Q: What part of the target does this binder cover?
A: It covers a surface built mostly from helices, where a greasy patch of isoleucine, tyrosine and phenylalanine lies between charged edges, and a nearby loop offers an exposed tryptophan. The target is a DUF2203 domain-containing protein from bacteria, and the binder is a minibinder of 65 residues that meets it with two helices, called helix 1 and helix 2 here. The structures and the binding outcomes alike are computed rather than measured, and any of them may be mistaken.

Target sequence: METQVKYFTVAEANRTLPLVKRIVRDIINTAYEIRSKSDLLGGHYHGNPDILKMSSQINEYIKELEEIGCLYKDWNFQIGLVDFPALINDKEVYLCWRSDEKEIKFYHELTNGYSDRKPIPPEYL
Starting binder sequence: QKKKNEIVAELILYLIIRSFELEKAEKDDDDDVKEIIEKLRKKMEEMEKILDEMRKKKRKERKKQ

Structure prediction before any mutation:
């Protein structure tokens, strides 16, 4: 990790996407395992060491995304949403990818989110 | 730092369990359900704040190395 935020070009982010997809898949699968285990325990999940280990593992996966330079943003842990820092028109933005999308085509301003994302201008593709 | 990781892990667990259950219950106009939704929103904000603080600290530590 650098002293400054790593900025991705769209091409760099898309080249990184196969790795990011695998990490996101691991997050979502682990979240599913937590829910399944909790159901098996009749909802008595508090203090269960296997469940605690799985939630800690998700935190480690989120840190792996940060090592790559991107940010996990889906706090429902159902599909997966990742932001990549970038520059468009010399301004900081997030390239925005949802895990069911084949490639990165959208961005939003730092203070906005998924619902406000815009198509990436063609000159940045 | 270890304490913040434990807090994040507990928040992740809370969000995984409660948000999934809540999506099934959102059709109910019960005031208790609305209170649970607001509590979840606050937990998501707490998560983002803690992660942002950890990101800033991690960048500083890497610079020193």

Q: How does the starting binder sit on that surface?
A: In the model, helix 1 lays Ile12, Leu13, Ile16 and Ile17 over the target's Ile34, Tyr45, Ile51, Ile58 and Phe77. Helix 2 rests Met44, Met47, Glu48 and Leu51 on the target's Trp75, and sends Arg55, Lys58 and Arg62 toward the target's Glu66 and Glu67. This binder is the first reference. Each design below is compared with the reference of the moment, and replaces it only if predicted to bind better.

Q: In the reference, Lys3 on helix 1 has no lasting contact with the target, while Arg62 on helix 2 forms a salt bridge with the target's Glu67. Is the K3I, R62K variant worth synthesizing if my goal is tighter predicted binding?
A: Probably not; predicted binding looks about unchanged, and the reference stays. Ile3 still meets nothing lasting, and Lys62 gives up Glu67 and only grazes the target's Gln4. Lys58 of the binder still pairs with Glu67, which may soften the loss.

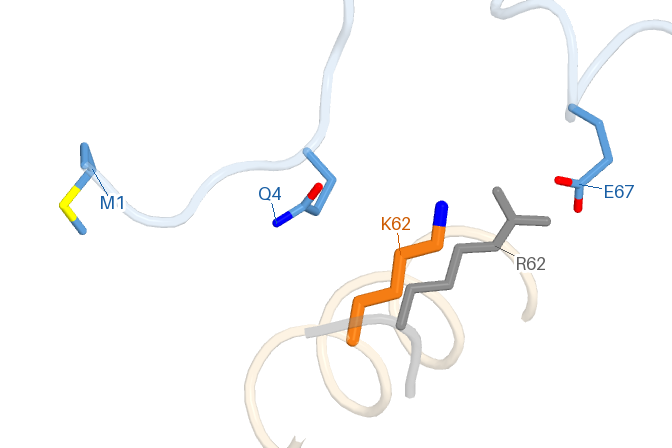
Close-up of R62K, with the old side chain in gray, the new one in orange and the target's Met1, Gln4 and Glu67 in blue. These views use one predicted model apiece and draw its polar contacts as dashes; the description keeps to bonds found in a majority of the models.

Q: Ile16, in the middle of helix 1, nestles against the target's Ala31, Ile34, Arg35 and Phe77, and Lys63 on helix 2 lies against its Thr3. Suppose I16R and K63E were present. Would this binder become a poorer binder of the target?
A: Yes, a far poorer one by prediction, so the reference stays. The model settles on no trustworthy placement for this design, so its new contacts cannot be read. A charged arginine is likely a bad fit for a largely nonpolar site that also holds the target's Arg35, but the two mutations are not tested apart.

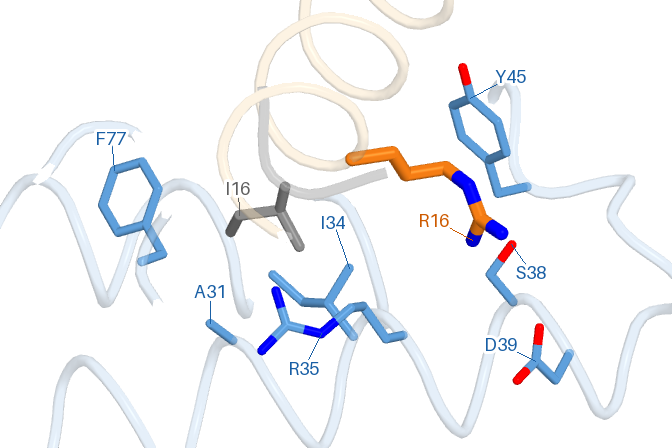
Close-up of I16R, the variant laid onto the earlier design's pose, with the target's Ala31, Ile34, Arg35, Ser38, Asp39, Tyr45 and Phe77.

Q: Asn5 hydrogen-bonds to the target's Asn59 and Lys63, and Phe20 lies on its Arg35. On helix 2, Glu48 forms a salt bridge with the target's Lys73 and both hydrogen-bonds to and rests on Trp75, while Arg59 just grazes Glu2 and Thr3. I would be grateful to learn whether the N5S, F20H, E48S, R59S variant is expected to keep, gain or lose binding to the target.
A: Likely to keep it, at about the same level; the reference stays. Ser5, Ser48 and Ser59 are left with only glancing contacts, and Lys58 and Arg62 lose their salt bridges with Glu67. In return, His20 touches Arg35 and hydrogen-bonds to the target's Asp39, which also gains a salt bridge from the binder's Lys24. Those gains may offset the losses.

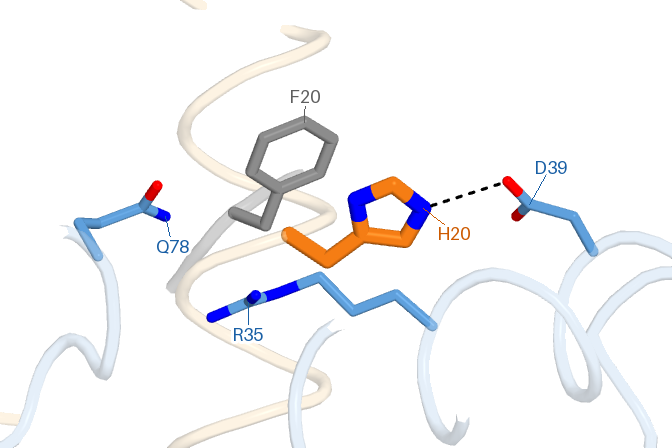
Close-up of F20H, with the target's Arg35, Asp39 and Gln78.

Q: Ala9 on helix 1 makes a hydrogen bond from its backbone to the target's Ser55. Ile16 fills the site by Ala31, Ile34, Arg35 and Phe77, and Lys58 on helix 2 pairs with Glu67. True or false: A9I, I16V and K58R together make the binder a weaker binder of the target.
A: False; it is predicted to become a much stronger binder, and all three mutations carry forward in the new reference. Ile9 keeps the backbone hydrogen bond and adds contact with the target's Ser55, Ser56 and Asn59. Val16 holds the same neighbors and gains a backbone hydrogen bond to Arg35, while Arg58 switches its salt bridge to Glu66. The added nonpolar surface at position 9 may help, but the mutations arrive together and none can be credited alone.

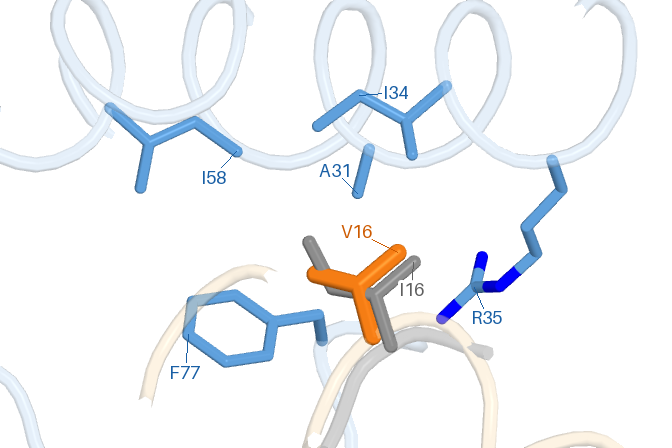
Close-up of I16V, with the target's Ala31, Ile34, Arg35, Ile58 and Phe77.

Q: All on helix 1, Glu10 grazes the target's Leu52, Leu13 rests on Tyr45 and Ile51, Leu15 on Phe77, and Phe20 on Arg35. Is binding to the target worse or better with E10R, L13V, L15M and F20W?
A: Worse, by prediction, and the reference stays. Arg10, Val13 and Trp20 meet the same target residues as before, while Met15 moves from Phe77 to Trp75. Binder Asp52 gains a salt bridge with the target's Lys73, but Ile9, Ile12 and Met44 each lose some packing. Valine is smaller than leucine and may fill its site less well, though its contacts look unchanged and the four mutations are not separated.

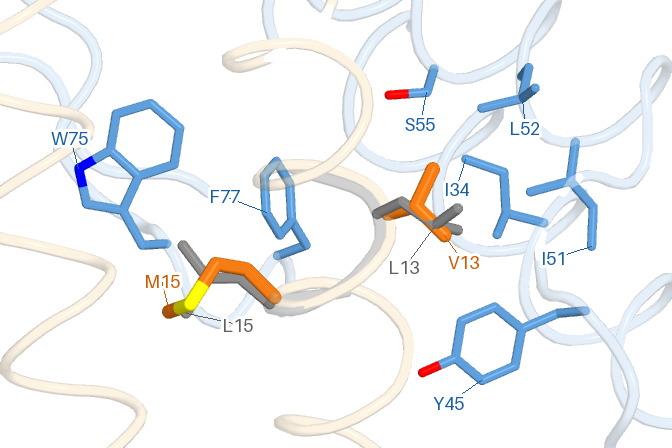
Close-up of L13V and L15M, with the target's Ile34, Tyr45, Ile51, Leu52, Ser55, Trp75 and Phe77.

Q: Leu51 on helix 2 lies against the target's Trp75, and Arg58, further along, holds a salt bridge with Glu66. Does the L51V, R58L variant bind the target less well than the reference?
A: No, about as well, according to the prediction; the reference stays. Val51 still covers Trp75, but Leu58 finds no lasting partner. Ser19 gains a hydrogen bond to the target's Arg35 and Asp52 a salt bridge with its Lys73, which may compensate for the lost one.

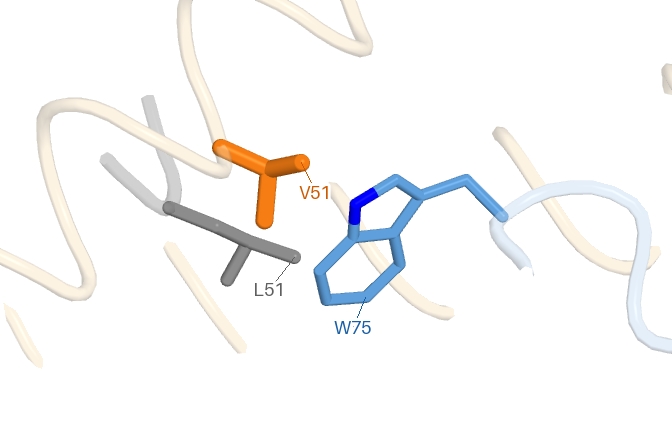
Close-up of L51V, the old binder laid onto the new pose, with the target's Trp75.

Q: Ile9 makes its backbone hydrogen bond to the target's Ser55 and lies against Ser55, Ser56 and Asn59. Leu13 covers Tyr45 and Ile51, Phe20 covers Arg35, and Arg59 on helix 2 grazes Thr3, Gln4 and Val5. Is the I9K, L13A, F20Y, R59K variant worth synthesizing if my goal is tighter predicted binding?
A: No, it probably binds far worse, and the reference stays. Lys9 keeps the backbone hydrogen bond but leaves Asn59, and Ala13 merely skims Tyr45, Ile51 and Ser55. Tyr20 still lies on Arg35, and Lys59 only grazes Leu71. Alanine is probably too small to fill the place of Leu13, although the other mutations may share in the loss.

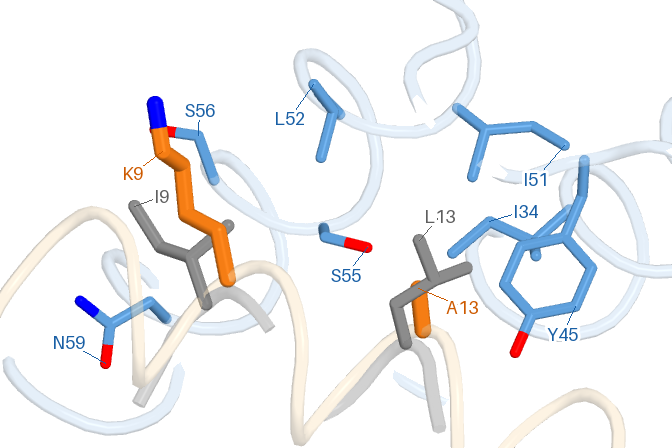
Close-up of I9K and L13A, with the target's Ile34, Tyr45, Ile51, Leu52, Ser55, Ser56 and Asn59.

Q: Phe20 on helix 1 rests on the target's Arg35. Lys2, near the binder's start, and Asp52 and Arg62 on helix 2 have no lasting contacts in the reference. Suppose K2P, F20G, D52E and R62K were present. Would this binder become a poorer binder of the target?
A: No, a better one, by prediction, and all four mutations enter the new reference. Gly20 only grazes Arg35, Pro2 and Glu52 still lack lasting partners, and Lys62 now lies against the target's Thr3. Elsewhere, Leu15 reaches Trp75 and Ser19 hydrogen-bonds to Arg35. These contacts do not clearly explain the gain, nor show which mutation matters.

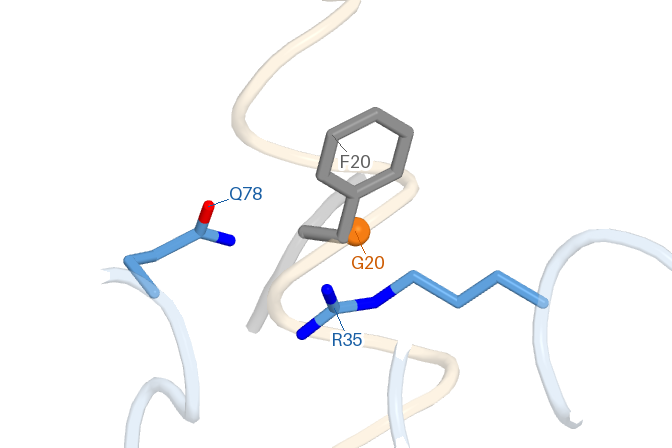
Close-up of F20G, with the target's Arg35 and Gln78.

Q: Asn5 on helix 1 hydrogen-bonds to the target's Lys63. Arg55 on helix 2 lies against Glu66 and Leu71 and forms a salt bridge with Glu66. I would be grateful to learn whether the N5E, R55L variant is expected to keep, gain or lose binding to the target.
A: Likely to gain binding, so both mutations carry forward in the new reference. Glu5 forms a salt bridge with Lys63 and a hydrogen bond to Asn59, despite the nearby negative charge of the target's Glu60. Leu55 moves onto Trp75, where binder Glu52 now also rests, hydrogen-bonding to Trp75 and pairing with Lys73. Opposite charge at position 5 and a nonpolar side chain beside the tryptophan both plausibly help, but their shares are unknown.

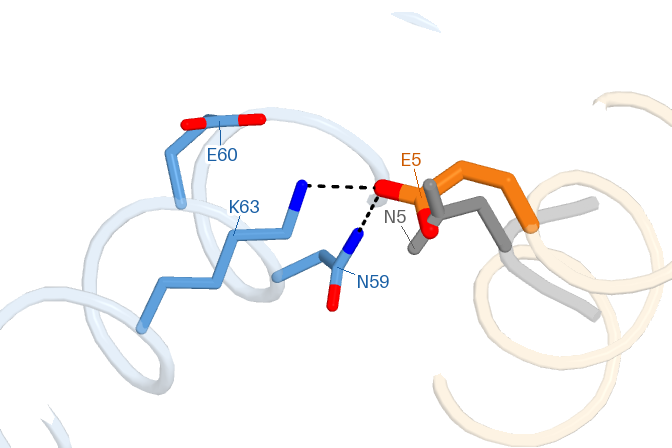
Close-up of N5E, with the target's Asn59, Glu60 and Lys63.

Q: Glu23 on helix 1 grazes the target's Gln78, and Lys27 touches nothing lasting. On helix 2, Glu48 rests on Trp75, and Lys63 grazes Glu2, Gln4 and Val5. True or false: E23A, K27A, E48K and K63R together make the binder a weaker binder of the target.
A: False; its predicted binding barely shifts, and the reference stays. Ala23 and Ala27 behave as their predecessors do. Lys48 remains on Trp75 and adds a hydrogen bond to Asn76, while Arg63 lies against Gln4 and Val5 and makes a backbone hydrogen bond to Thr3. These additions seem to bring little, perhaps because they lie at the interface's edge.

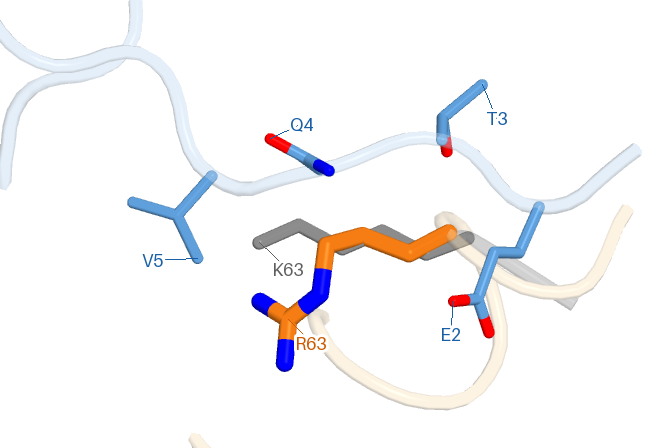
Close-up of K63R, with the target's Glu2, Thr3, Gln4 and Val5.

Q: Ser19 on helix 1 hydrogen-bonds to the target's Arg35 and to the backbone of Asn76, which it also touches. On helix 2, Glu48 and Leu51 rest on Trp75, and Arg58 forms a salt bridge with Glu66, hydrogen-bonds to Asn59 and lies along Lys63 despite the matching charge. Is binding to the target worse or better with S19T, E48K, L51I and R58K?
A: Far worse, by prediction, and the reference stays. Thr19 keeps its predecessor's contacts, Ile51 stays on Trp75, and Lys48 does too, adding a hydrogen bond to Asn76. Lys58, however, is left only with the unfavorable nearness to Lys63, and binder Lys62 loses its salt bridge with Glu67. The missing salt bridges may account for much of the drop, though the mutations are not separated.

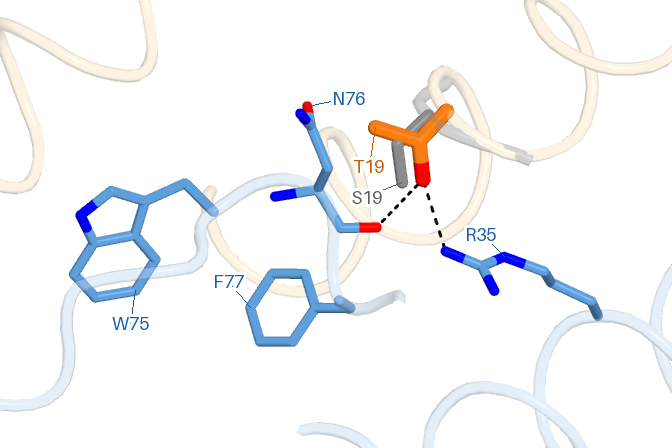
Close-up of S19T, with the target's Arg35, Trp75, Asn76 and Phe77.

Q: Glu10 on helix 1 grazes the target's Leu52. On helix 2, Glu52 pairs with Lys73 and both hydrogen-bonds to and rests on Trp75, Arg58 joins Glu66 and Asn59 beside Lys63, and Lys63 of the binder grazes Glu2, Gln4 and Val5. Does the E10R, E52D, R58K, K63E variant bind the target less well than the reference?
A: Yes, far less well, by prediction; the reference stays. Arg10 has no lasting contact, Asp52 keeps Lys73 but loses Trp75, and Glu63 only grazes Thr3 and Val5. Lys58 again lacks Glu66 and Asn59 and merely sits near the like-charged Lys63, and Lys62 again loses Glu67. That repeated loss of charge pairing may weigh heavily, but the other mutations could contribute.

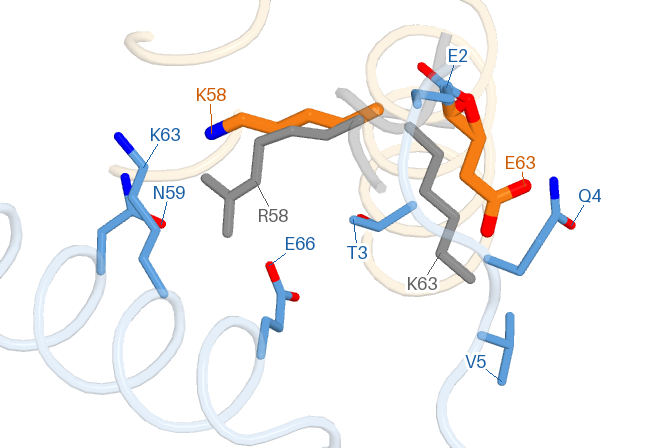
Close-up of R58K and K63E, with the target's Glu2, Thr3, Gln4, Val5, Asn59, Lys63 and Glu66.

Q: Glu10 grazes the target's Leu52. On helix 2, Glu52 holds Lys73 and Trp75, and Leu55 rests on Trp75. Is the E10D, E52W, L55M variant worth synthesizing if my goal is tighter predicted binding?
A: No, it probably binds far worse, and the reference stays. Asp10 still grazes Leu52, but Trp52 has no lasting contact and Met55 turns to Glu66 and Leu71. Helix 2 thus loses its hold on Trp75 at both positions, a likely source of the drop.

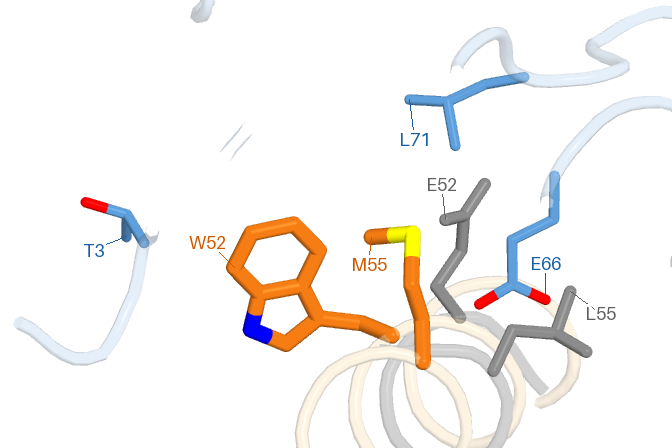
Close-up of E52W and L55M, the old binder laid onto the new pose, with the target's Thr3, Glu66 and Leu71.

Q: Ile17 on helix 1 lies against the target's Ile34 and Tyr45, and nearby Ser19 hydrogen-bonds to Arg35 and to the backbone of Asn76. Suppose I17L and S19T were present. Would this binder become a poorer binder of the target?
A: Yes, a poorer one, by prediction, and the reference stays. Leu17 keeps both neighbors, whereas Thr19 touches Asn76 and Gln78 without either hydrogen bond. Leu15 also leaves Trp75. The lost hydrogen bonds may explain the decline, though I17L could play a part.

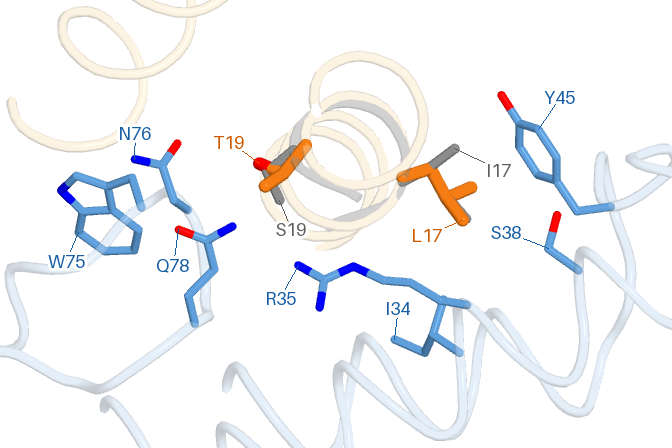
Close-up of S19T and I17L, with the target's Ile34, Arg35, Ser38, Tyr45, Trp75, Asn76 and Gln78.

Q: On helix 1, Glu10 grazes the target's Leu52 and Glu23 grazes its Gln78. I would be grateful to learn whether the E10L, E23D variant is expected to keep, gain or lose binding to the target.
A: Likely to keep it, at about the same level; the reference stays. Leu10 and Asp23 graze the same residues as before. With so little contact at either position, a change of side chain probably matters little.

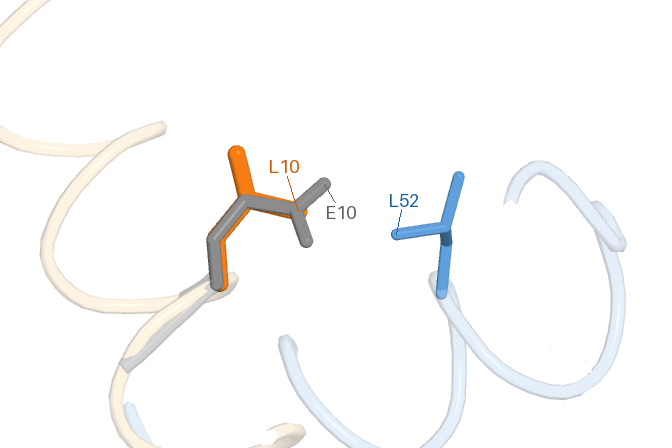
Close-up of E10L, with the target's Leu52.

Q: Ile9 on helix 1 covers the target's Ser55, Ser56 and Asn59 and makes a backbone hydrogen bond to Ser55. On helix 2, Leu55 rests on Trp75, and Arg58 joins Glu66 and Asn59. True or false: I9L, L55I and R58Q together make the binder a weaker binder of the target.
A: True; it is predicted to become weaker, and the reference stays. Leu9 and Ile55 keep the contacts of the residues they replace, but Gln58 has no lasting partner. Nearby, Glu5 loses its hydrogen bond to Asn59, and Leu13 its backbone one to Ser55. Uncharged glutamine cannot form the salt bridge with Glu66, which may be part of the cost.

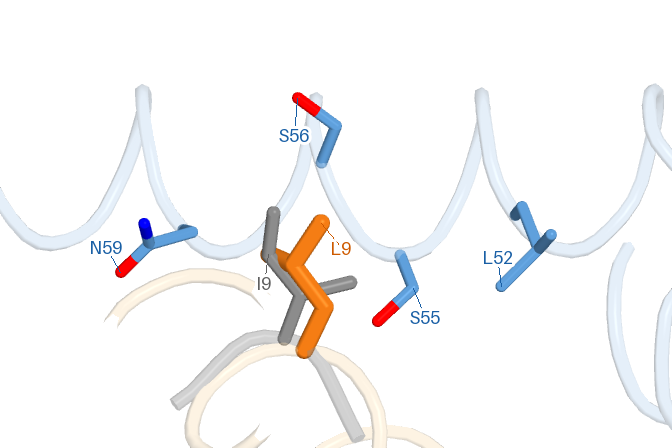
Close-up of I9L, with the target's Leu52, Ser55, Ser56 and Asn59.

Q: On helix 1, Ile9 covers the target's Ser55, Ser56 and Asn59, Glu10 grazes Leu52, and Lys24 forms a salt bridge with Asp39. On helix 2, Arg58 joins Glu66 and Asn59. Is binding to the target worse or better with I9Y, E10L, K24R and R58D?
A: Worse, by prediction, and the reference stays. Tyr9 keeps the backbone hydrogen bond to Ser55 and reaches Leu52, but leaves Asn59. Leu10 still grazes Leu52, and Arg24 only grazes Asp39. Asp58 now faces Glu66, negative against negative, and Lys62 swaps its salt bridge with Glu67 for nearness to the like-charged Lys63. The reversed charge at position 58 is a plausible cause, though not an isolated one.

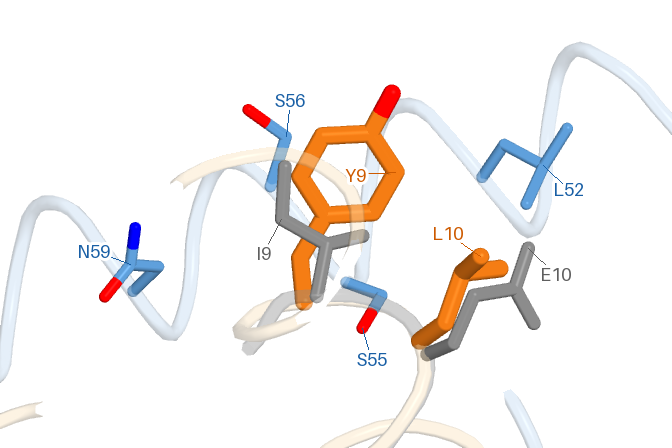
Close-up of I9Y and E10L, with the target's Leu52, Ser55, Ser56 and Asn59.

Q: Ile9 on helix 1 lies on the target's Ser55, Ser56 and Asn59 with its backbone hydrogen-bonded to Ser55, and Glu48 on helix 2 rests on Trp75. Does the I9F, E48N variant bind the target less well than the reference?
A: Yes, far less well, by prediction; the reference stays. Phe9 still meets Ser55 and Ser56 but loses Asn59 and the backbone hydrogen bond. Asn48 hydrogen-bonds to Trp75 and lies against Lys73. The bulky aromatic ring may sit poorly at position 9, though E48N is not ruled out as a contributor.

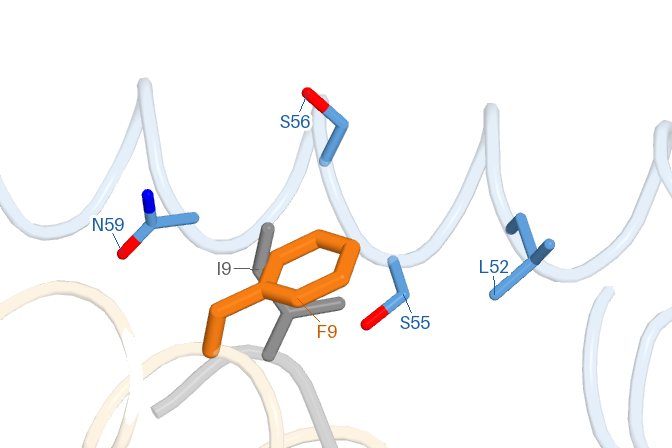
Close-up of I9F, with the target's Leu52, Ser55, Ser56 and Asn59.

Q: Leu13 on helix 1 rests on the target's Tyr45 and Ile51 and makes a backbone hydrogen bond to Ser55. Glu52 on helix 2 pairs with Lys73 and both hydrogen-bonds to and rests on Trp75. Is the L13I, E52L variant worth synthesizing if my goal is tighter predicted binding?
A: Probably not; predicted binding looks about unchanged, and the reference stays. Ile13 gives up the backbone hydrogen bond but touches Leu52 and Ser55 as well as Tyr45 and Ile51. Leu52 of the binder stays on Trp75 without the links to Lys73. Nonpolar contact may make up for the lost polar ones.

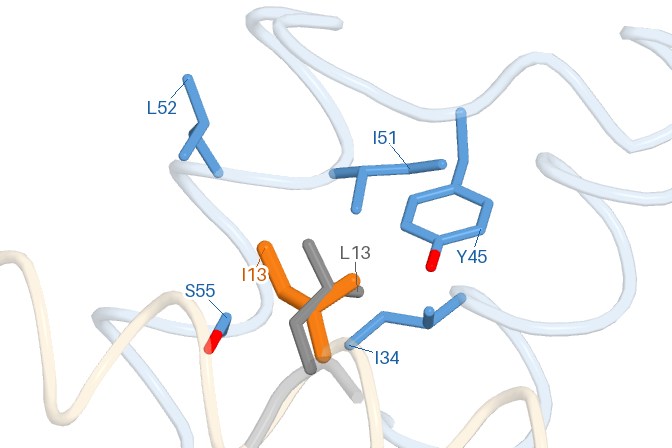
Close-up of L13I, with the target's Ile34, Tyr45, Ile51, Leu52 and Ser55.

Q: Which design is the overall best?
A: The one that brought in N5E and R55L, which no later design is predicted to beat. Relative to the starting binder it carries K2P, N5E, A9I, I16V, F20G, D52E, R55L, K58R and R62K, and its predicted binding is far better.

Final binder sequence: QPKKEEIVIELILYLVIRSGELEKAEKDDDDDVKEIIEKLRKKMEEMEKILEEMLKKRRKEKKKQ

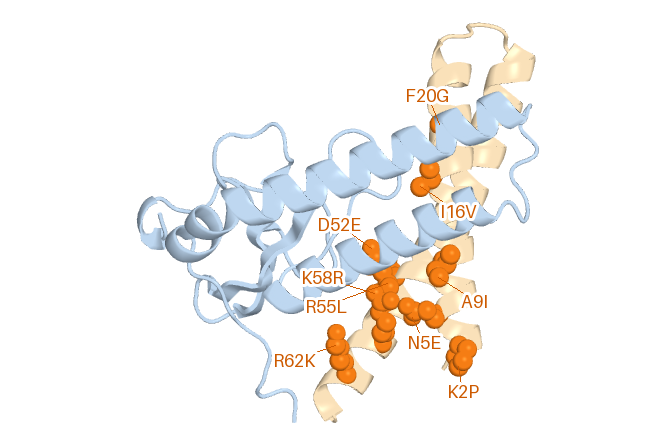
The whole final complex, with the target in pale blue, the binder in pale orange and the side chains that differ from the start as orange spheres.

Q: What does this target want from a binder?
A: On helix 1, the predictions favor nonpolar side chains of middling size at positions 9, 12, 13, 16 and 17, facing the target's greasy patch and the Ser55 to Asn59 stretch. Isoleucine looks best at 9, since every design that replaces it there is predicted to bind worse. Position 13 seems to accept leucine or isoleucine, while the designs with valine or alanine fall behind. Position 16 suits isoleucine or valine, and the design with arginine there fares very badly. Around this patch, glutamate at 5 suits Lys63, serine at 19 suits Arg35 and Asn76, and lysine at 24 suits Asp39.

On helix 2, the predictions favor a cover over Trp75, with leucine at 51 and 55 and glutamate at 52, which can also pair with Lys73. Leucine at 52 appears tolerable, and position 48 looks fairly forgiving. Arginine at 58 and 59 and lysine at 62 suit Glu66 and Glu67. Position 58 once tolerates leucine in an earlier reference, but in the final one every design that replaces its arginine is predicted to be weaker.

What to avoid, on these predictions, is charge in the greasy patch, a side chain too small at 13, an aromatic ring at 9, negative charge facing Glu66, and anything that pulls helix 2 away from Trp75. Positions 3, 10, 23 and 27 seem to matter little. Most mutations were tried in company, so these preferences are inferences to test, not settled rules.